The target, an Asp23/Gls24 family envelope stress response protein from Oscillospiraceae (possibly one domain of it): MLFKTKGELGMICVRDRAIKTIASHVACSCYGVIGLANKGIKKSFLSATDALEDAIKVTYSNGLIIDIHIYVSYGMNIQTISQNILETLTYTLNDSFGLKVNKVNVHVDGIRMDK

The starting binder, a nanobody: EVQLQASGGGLVQAGGSLRLSCAASGSIFFVLSMAWYRQSPGKERELVAKSSFRRTNYADSVKGRFTISNDAAKNTVDLQMNSLKPEDTAVYYCNALVLLLDDPDGDEYEVWGQGTQVTVSS

A model of the two together, with the target as the first chain:
Amino acid sequence: MLFKTKGELGMICVRDRAIKTIASHVACSCYGVIGLANKGIKKSFLSATDALEDAIKVTYSNGLIIDIHIYVSYGMNIQTISQNILETLTYTLNDSFGLKVNKVNVHVDGIRMDK
Amino acid sequence: EVQLQASGGGLVQAGGSLRLSCAASGSIFFVLSMAWYRQSPGKERELVAKSSFRRTNYADSVKGRFTISNDAAKNTVDLQMNSLKPEDTAVYYCNALVLLLDDPDGDEYEVWGQGTQVTVSS
């Protein structure tokens, strides 16, 4: 799926794959996030593209709607993590591509003991 | 293809300051992170500072003395190094993790700049 917006020299076309990759790195750069959560797919069949498709979904309705599935460290404030991801991702996509973000849904699929 | 160009190294007295700069150029790309690493003789390369999505991370040995800053519009990252010590003597390498925007199946990849020597004398 391509998302198009107006740039300085013409139209900017951004694939949902690029948005998913950026979103994964935003989430994993936030304190308290251990990583993306994948569904229980056999390890031998899972590729990097399949991991992003399982953990991150991008749709459009009056702006981008991004669903991100993560694992977090035990004892972290989930609301703070979610807000950090939302703010960072919204800023990044607007600043770099001029893309409007309607919603970022952060799904905490698991909590791990911090070791 | 993306290339990194580092500059700003040199010789400085202990307690002094230096500013390193690194610029990314090339194809159409998005920068996921930029970082500075260093390597002293006989040691492994170590992370000094990393900037990603306006978040910064520093090695404990430089925290409070070094500041990483980036200019996303110019795809540059600078390392301001203050209160330099002889143990900061090393070759400093800039590093970036980038995503090529014109490759629909492309994964992110790591790019390294050439090193720049920093020497801190007693």

The site was mostly helical. One stretch of the target supplied Arg17, Ala18, Thr21, Ile22, His25, Val26 and Ser29, and another Asn84, Thr88, Tyr91, Thr92, Ser96 and Phe97, flanked by Arg15 on a strand and Cys30 in a loop. The nanobody met it with all three binding loops, CDR1 to CDR3. Numbering is sequential along each chain rather than by an antibody scheme.

Every structure and outcome here is a model prediction, not an experimental result. Each design was built on, and compared with, the best so far, called the working design.

## Design 1: F30N

With F30N applied in CDR1, binding was predicted to weaken greatly. The binder's Phe30 had rested against target Ile22, Thr92, Ser96 and Phe97, and the variant could not be placed reliably. A small polar amide is probably a poor substitute for a ring on this largely nonpolar patch. Phe30 stayed.

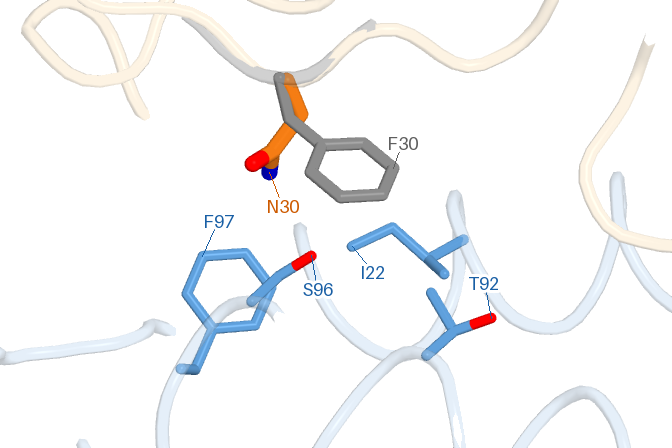
F30N laid onto the earlier pose, with the old side chain gray, the new one orange, and target Ile22, Thr92, Ser96 and Phe97 blue. Dashes in these pictures mark polar contacts in a single prediction; a bond that most other predictions lack is treated as absent in the text.

## Design 2: G106D

With G106D made in CDR3, binding was likely to be comparable. Gly106 had only grazed target Arg17, and the aspartate brushed Arg15, Arg17 and Ala18. An acid might be expected to pair with those arginines, but no salt bridge appeared. The mutation was not kept.

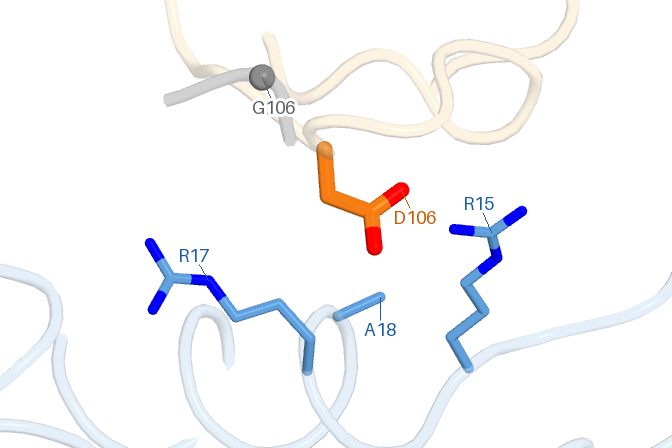
G106D beside target Arg15, Arg17 and Ala18.

## Design 3: F30N/R54H

F30N/R54H made the binder a much poorer partner in the model. Phe30 again lost its ring, while Arg54 in CDR2 had only skimmed target Tyr91. No dependable pose emerged. Since F30N alone had done similar harm, little could be learned about the histidine, and both mutations were dropped.

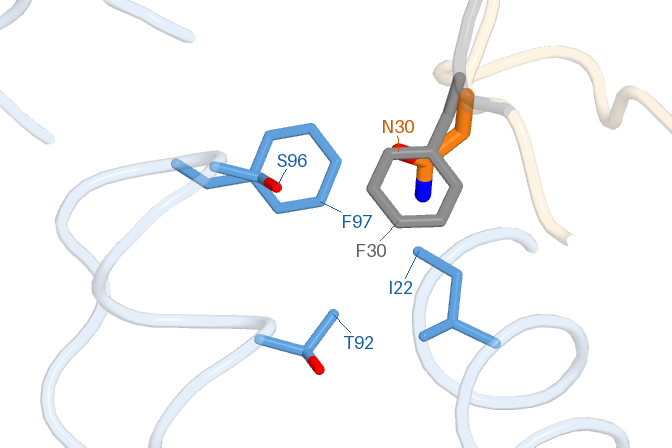
F30N laid onto the earlier pose, with target Ile22, Thr92, Ser96 and Phe97.

## Design 4: F53L

The short version for F53L: likely much worse binding. Phe53 in CDR2 had bridged both helical stretches of the target, touching Ile22, His25, Val26, Thr88 and Thr92. With leucine, the binder's placement became uncertain. Leucine is hydrophobic too, so the position seemed to need the breadth or flatness of a ring. Phe53 stayed.

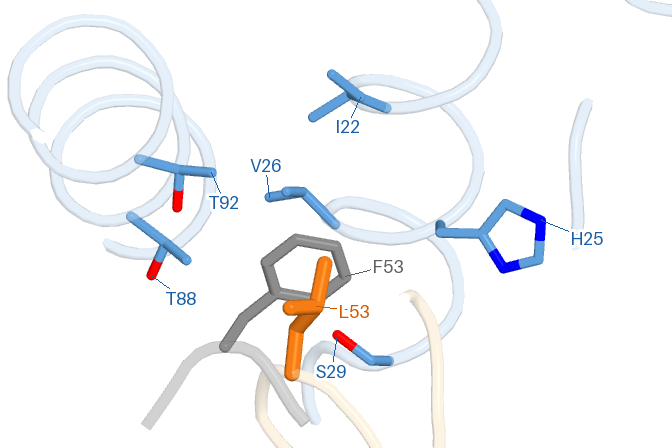
F53L with target Ile22, His25, Val26, Ser29, Thr88 and Thr92.

## Design 5: F29L

Predicted binding for the F29L variant was higher than for the working design. Phe29 in CDR1 had made no lasting target contact, whereas leucine settled against target Phe97, which the binder's Leu101 no longer touched. The backbone of binder Gly106 also gained a hydrogen bond to target Thr21.

The smaller, more flexible side chain may have fitted the edge of the nonpolar patch better and let CDR3 shift. This became the working design.

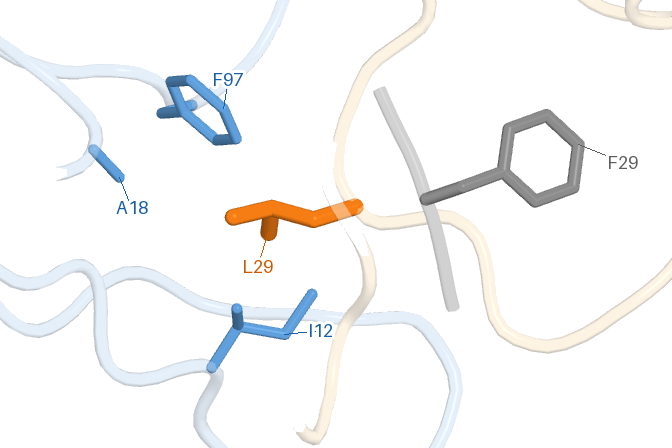
F29L with target Ile12, Ala18 and Phe97.

## Design 6: L99F

Once L99F was applied, modelled binding weakened sharply. Leu99 in CDR3 had nestled against target Ala18, Thr21 and Ile22, and the variant found no convincing pose. A ring was probably too bulky or rigid for a spot so close to the helix. Leu99 stayed.

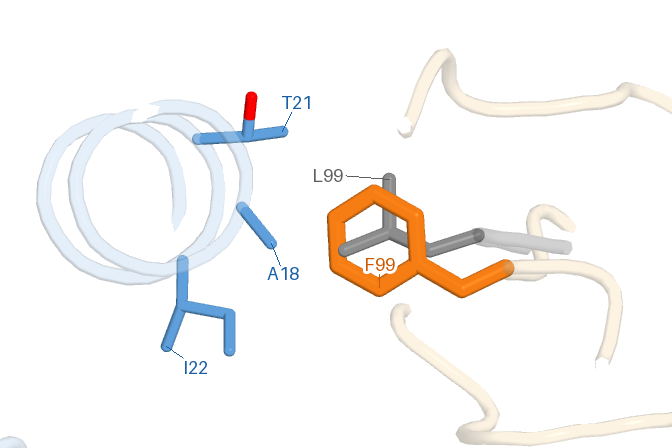
L99F with target Ala18, Thr21 and Ile22.

## Design 7: G106P

If G106P was made, binding was likely to be poorer. Proline leaned on target Arg17 and Ala18, but the backbone hydrogen bond from Gly106 to target Thr21 disappeared. Proline has no backbone NH and restricts a loop's shape, either of which could explain the cost. It was not kept.

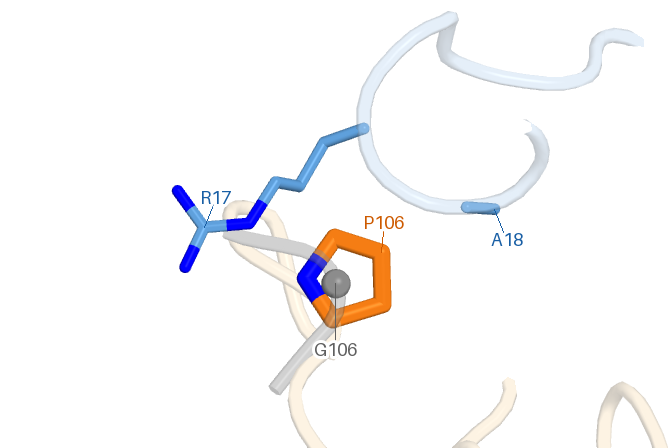
G106P beside target Arg17 and Ala18.

## Design 8: L29F/F30I

L29F/F30I was predicted to make the binder hold the target far less well. Returning position 29 to phenylalanine removed its contact with target Phe97. Ile30 still reached target Ile22 and Phe97, but not Thr92 or Ser96.

Elsewhere, binder Arg54 and Arg55 gained hydrogen bonds to target Thr88 and the Cys30 backbone, and Leu101 returned to Phe97. Binder Phe53 and Leu99 both lost target Ile22, and Arg54 lost Tyr91. The new polar contacts apparently could not offset looser packing. Both mutations may have contributed, and neither was kept.

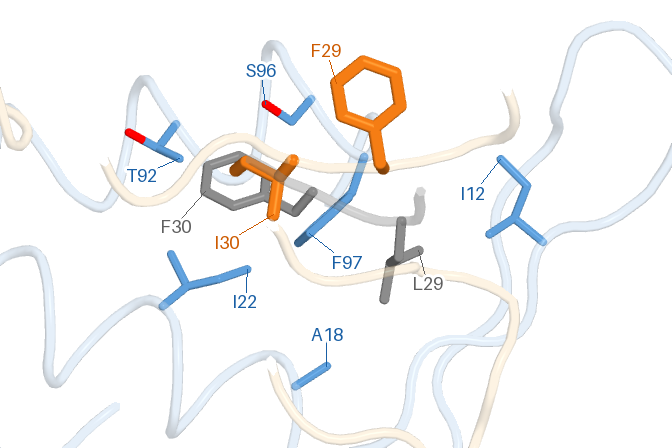
L29F/F30I with target Ile12, Ala18, Ile22, Thr92, Ser96 and Phe97.

## Design 9: L32N

For L32N, in brief: likely much worse binding. Leu32 in CDR1 had lain against target Ile22 and His25, and the variant had no trustworthy pose. Asparagine is close to leucine in size, so polarity was the likelier problem, as burying an amide without hydrogen-bond partners is costly. Leu32 stayed.

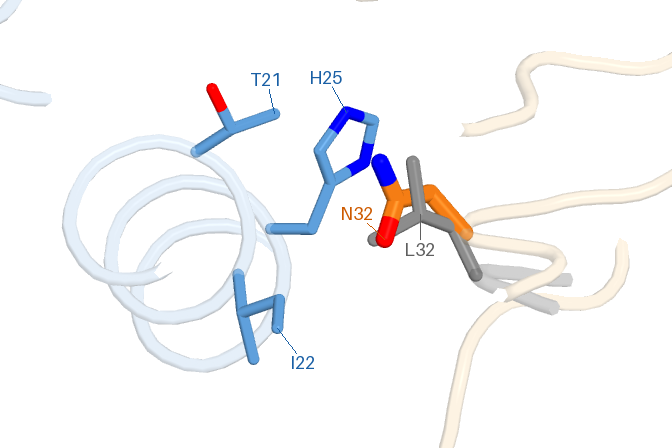
L32N with target Thr21, Ile22 and His25.

## Design 10: D107N

Computed binding for D107N seemed level with the working design. Asp107 in CDR3 had formed a salt bridge with target Arg17 in the starting complex, but by now it only grazed target Thr49. Asparagine made no persistent contact, so the charge appeared dispensable in this background. The working design was unchanged.

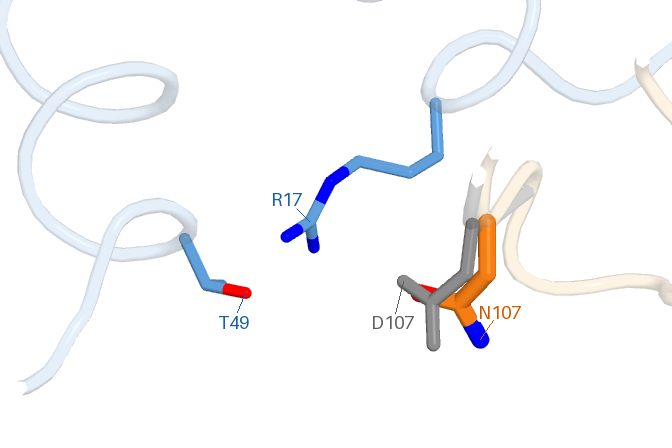
D107N with target Arg17 and Thr49.

## Design 11: F53V/G106D

When F53V/G106D was applied, binding was expected to weaken greatly. Phe53 had covered target Ile22, His25, Val26 and Thr92, of which valine kept only Val26. Asp106 lay against target Arg17 and Ala18 but lacked glycine's backbone bond to Thr21. Binder Arg54 and Glu108 picked up contacts with target Thr88 and Thr21, respectively.

Designs 2 and 4 pointed to the missing ring as the main cause, although they had used an earlier background. Neither mutation was kept.

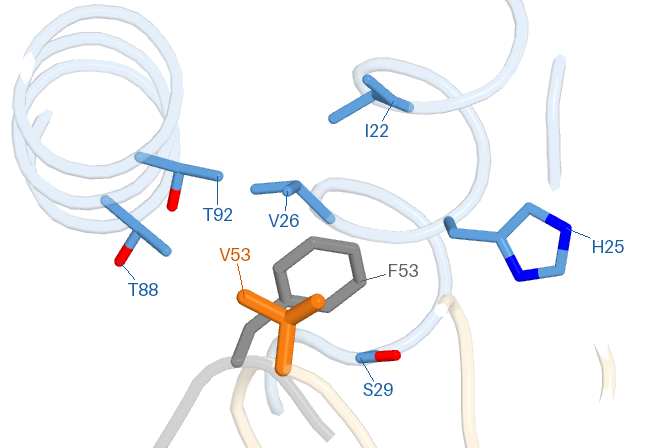
F53V with target Ile22, His25, Val26, Ser29, Thr88 and Thr92.

## Design 12: L29V/F53I

With L29V/F53I, binding was likely to be far poorer, and the model could not settle on a pose. Valine may have been too short to reach target Phe97 as Leu29 had, while isoleucine was another aliphatic stand-in for the broad Phe53 ring. Their effects could not be separated, and both were discarded.

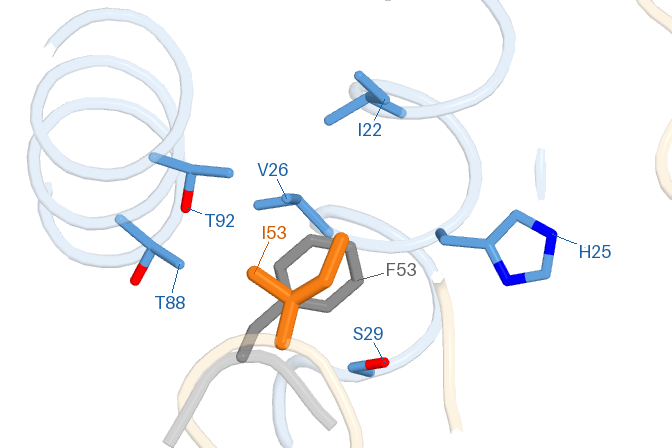
F53I with target Ile22, His25, Val26, Ser29, Thr88 and Thr92.

## Design 13: L32D/R55H

L32D/R55H made predicted binding much worse, with no reliable placement. Aspartate put a charge where Leu32 had covered target Ile22 and His25. In CDR2, the shorter histidine replaced Arg55, which had touched target Ser29 and Cys30 and hydrogen-bonded to Asn84. Given L32N, the aspartate alone could plausibly explain the loss, leaving R55H unresolved. Neither was carried forward.

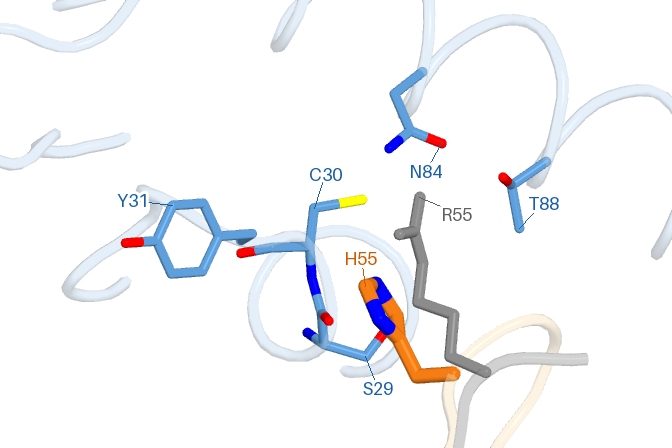
R55H laid onto the earlier pose, with target Ser29, Cys30, Tyr31, Asn84 and Thr88.

## Design 14: F30H

The short version for F30H: likely much worse binding. Histidine kept contact with target Ile22 and Phe97 and formed a hydrogen bond to Ser96, but lost Thr92. Even a ring with a hydrogen-bond partner fell short, which suggested that the patch needed phenylalanine's larger nonpolar face. Phe30 stayed.

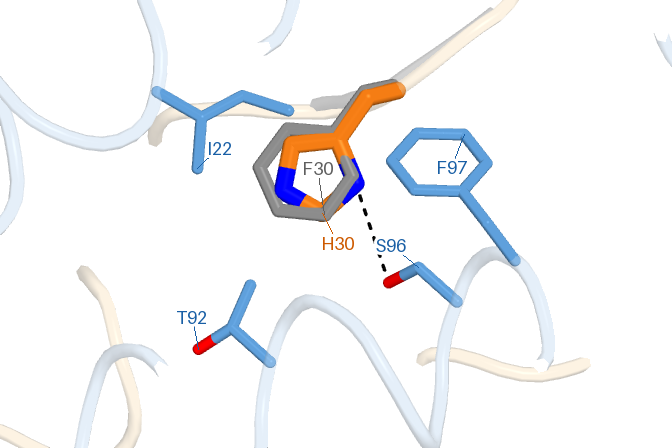
F30H with target Ile22, Thr92, Ser96 and Phe97.

## Design 15: L32I/G106E

Predicted binding for L32I/G106E was about level with the working design. Ile32 kept target His25 but lost Ile22. Glu106 lay along target Arg15, Arg17 and Ala18, exchanging glycine's bond to Thr21 for a hydrogen bond to the Ala18 backbone. Both mutations may have been harmless, or a gain may have masked a loss. Neither was kept.

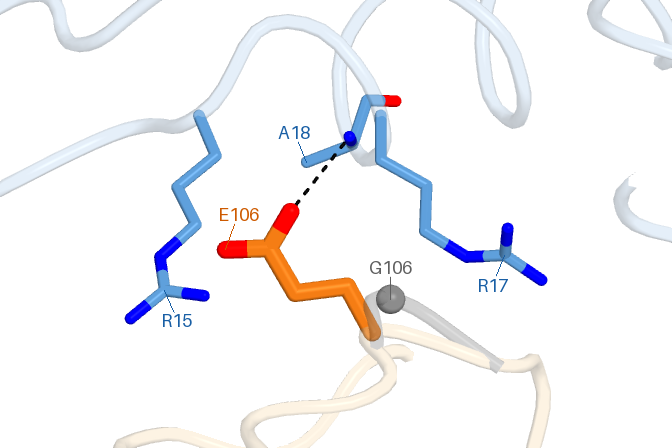
G106E beside target Arg15, Arg17 and Ala18.

## Design 16: F30N

When F30N was applied to the working design, now carrying Leu29, modelled binding weakened greatly. Without the ring against target Ile22, Thr92, Ser96 and Phe97, the pose was again uncertain. The neighbouring leucine's contact with Phe97 apparently could not compensate, and Phe30 stayed.

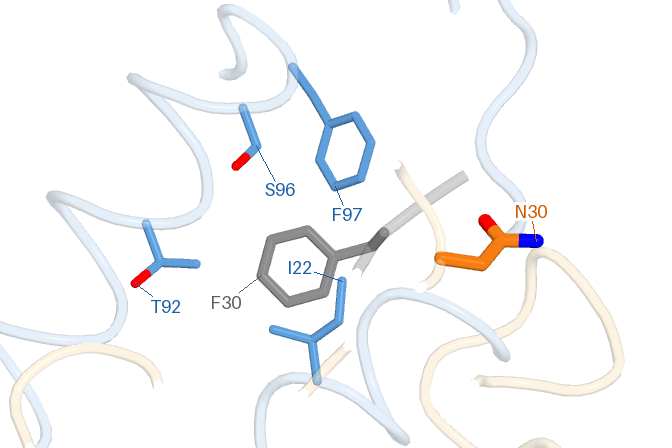
F30N laid onto the earlier pose, with target Ile22, Thr92, Ser96 and Phe97.

## Design 17: S52E/G106S

With S52E/G106S made, binding was likely to be better. Ser52 in CDR2 had made no regular contact, whereas the longer glutamate reached target Ser29. Ser106 kept the backbone hydrogen bond to target Thr21, added one to the Ala18 backbone, and rested against Arg17 and Ala18. Binder Arg55 and Glu108 gained contacts with target Thr88 and Thr21, respectively, while Phe53 lost Ile22.

Serine may have been small enough to add contacts without disturbing the loop, as proline and the acids had all lost the Thr21 bond in the Leu29 background. Neither mutation was tested alone, however, so the credit belonged to the pair. Both were kept.

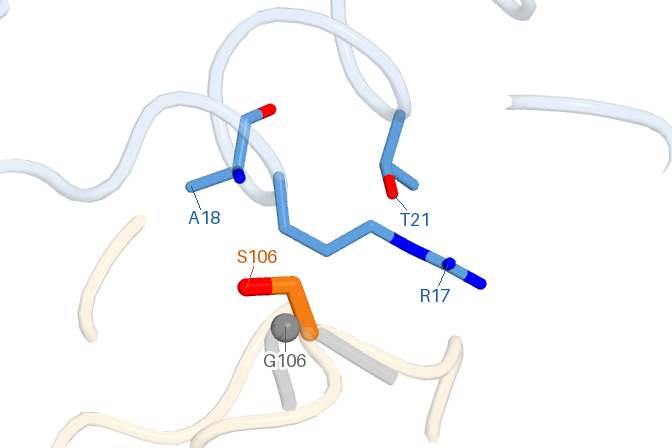
G106S with target Arg17, Ala18 and Thr21.

## What the target wanted

The best design overall carried F29L/S52E/G106S: EVQLQASGGGLVQAGGSLRLSCAASGSILFVLSMAWYRQSPGKERELVAKSEFRRTNYADSVKGRFTISNDAAKNTVDLQMNSLKPEDTAVYYCNALVLLLDDPDSDEYEVWGQGTQVTVSS

It was predicted to bind far better than the starting nanobody, and its interface was modelled with confidence.

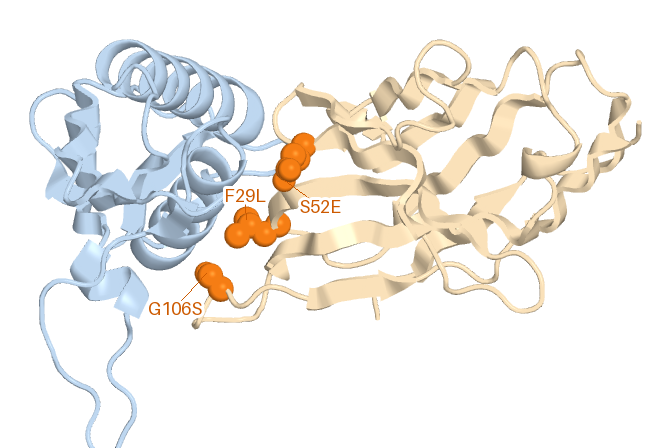
The whole final complex, with the target pale blue, the binder pale orange, and side chains that differ from the start as orange spheres.

The predictions favored a hydrophobic core built on two binder phenylalanines: Phe30 against target Ile22, Thr92, Ser96 and Phe97, and Phe53 against target His25, Val26, Thr88 and Thr92. Around them they favored leucines, at binder position 29 beside target Phe97, at 32 against Ile22 and His25, and at 99 against Ala18, Thr21 and Ile22. Isoleucine at 32 seemed tolerable, though it was only seen alongside G106E.

At the rim, the favored design was polar. Binder Glu52 and Ser106, supported only as a pair, met target Ser29 and the helix from Arg17 to Thr21. Binder Arg55 hydrogen-bonded to target Ser29 and Thr88, Glu108 to His25, and the Asp105 backbone to Arg17, although the value of these bonds was never isolated.

The predictions argued against polar side chains at binder positions 30 and 32, smaller replacements for either core phenylalanine, phenylalanine at 29 or 99, and proline at 106. Acids at 106 or 107 showed no clear benefit despite the target's nearby arginines. What the predictions favored was a closely fitted nonpolar core, with hydrogen bonds added at its edges.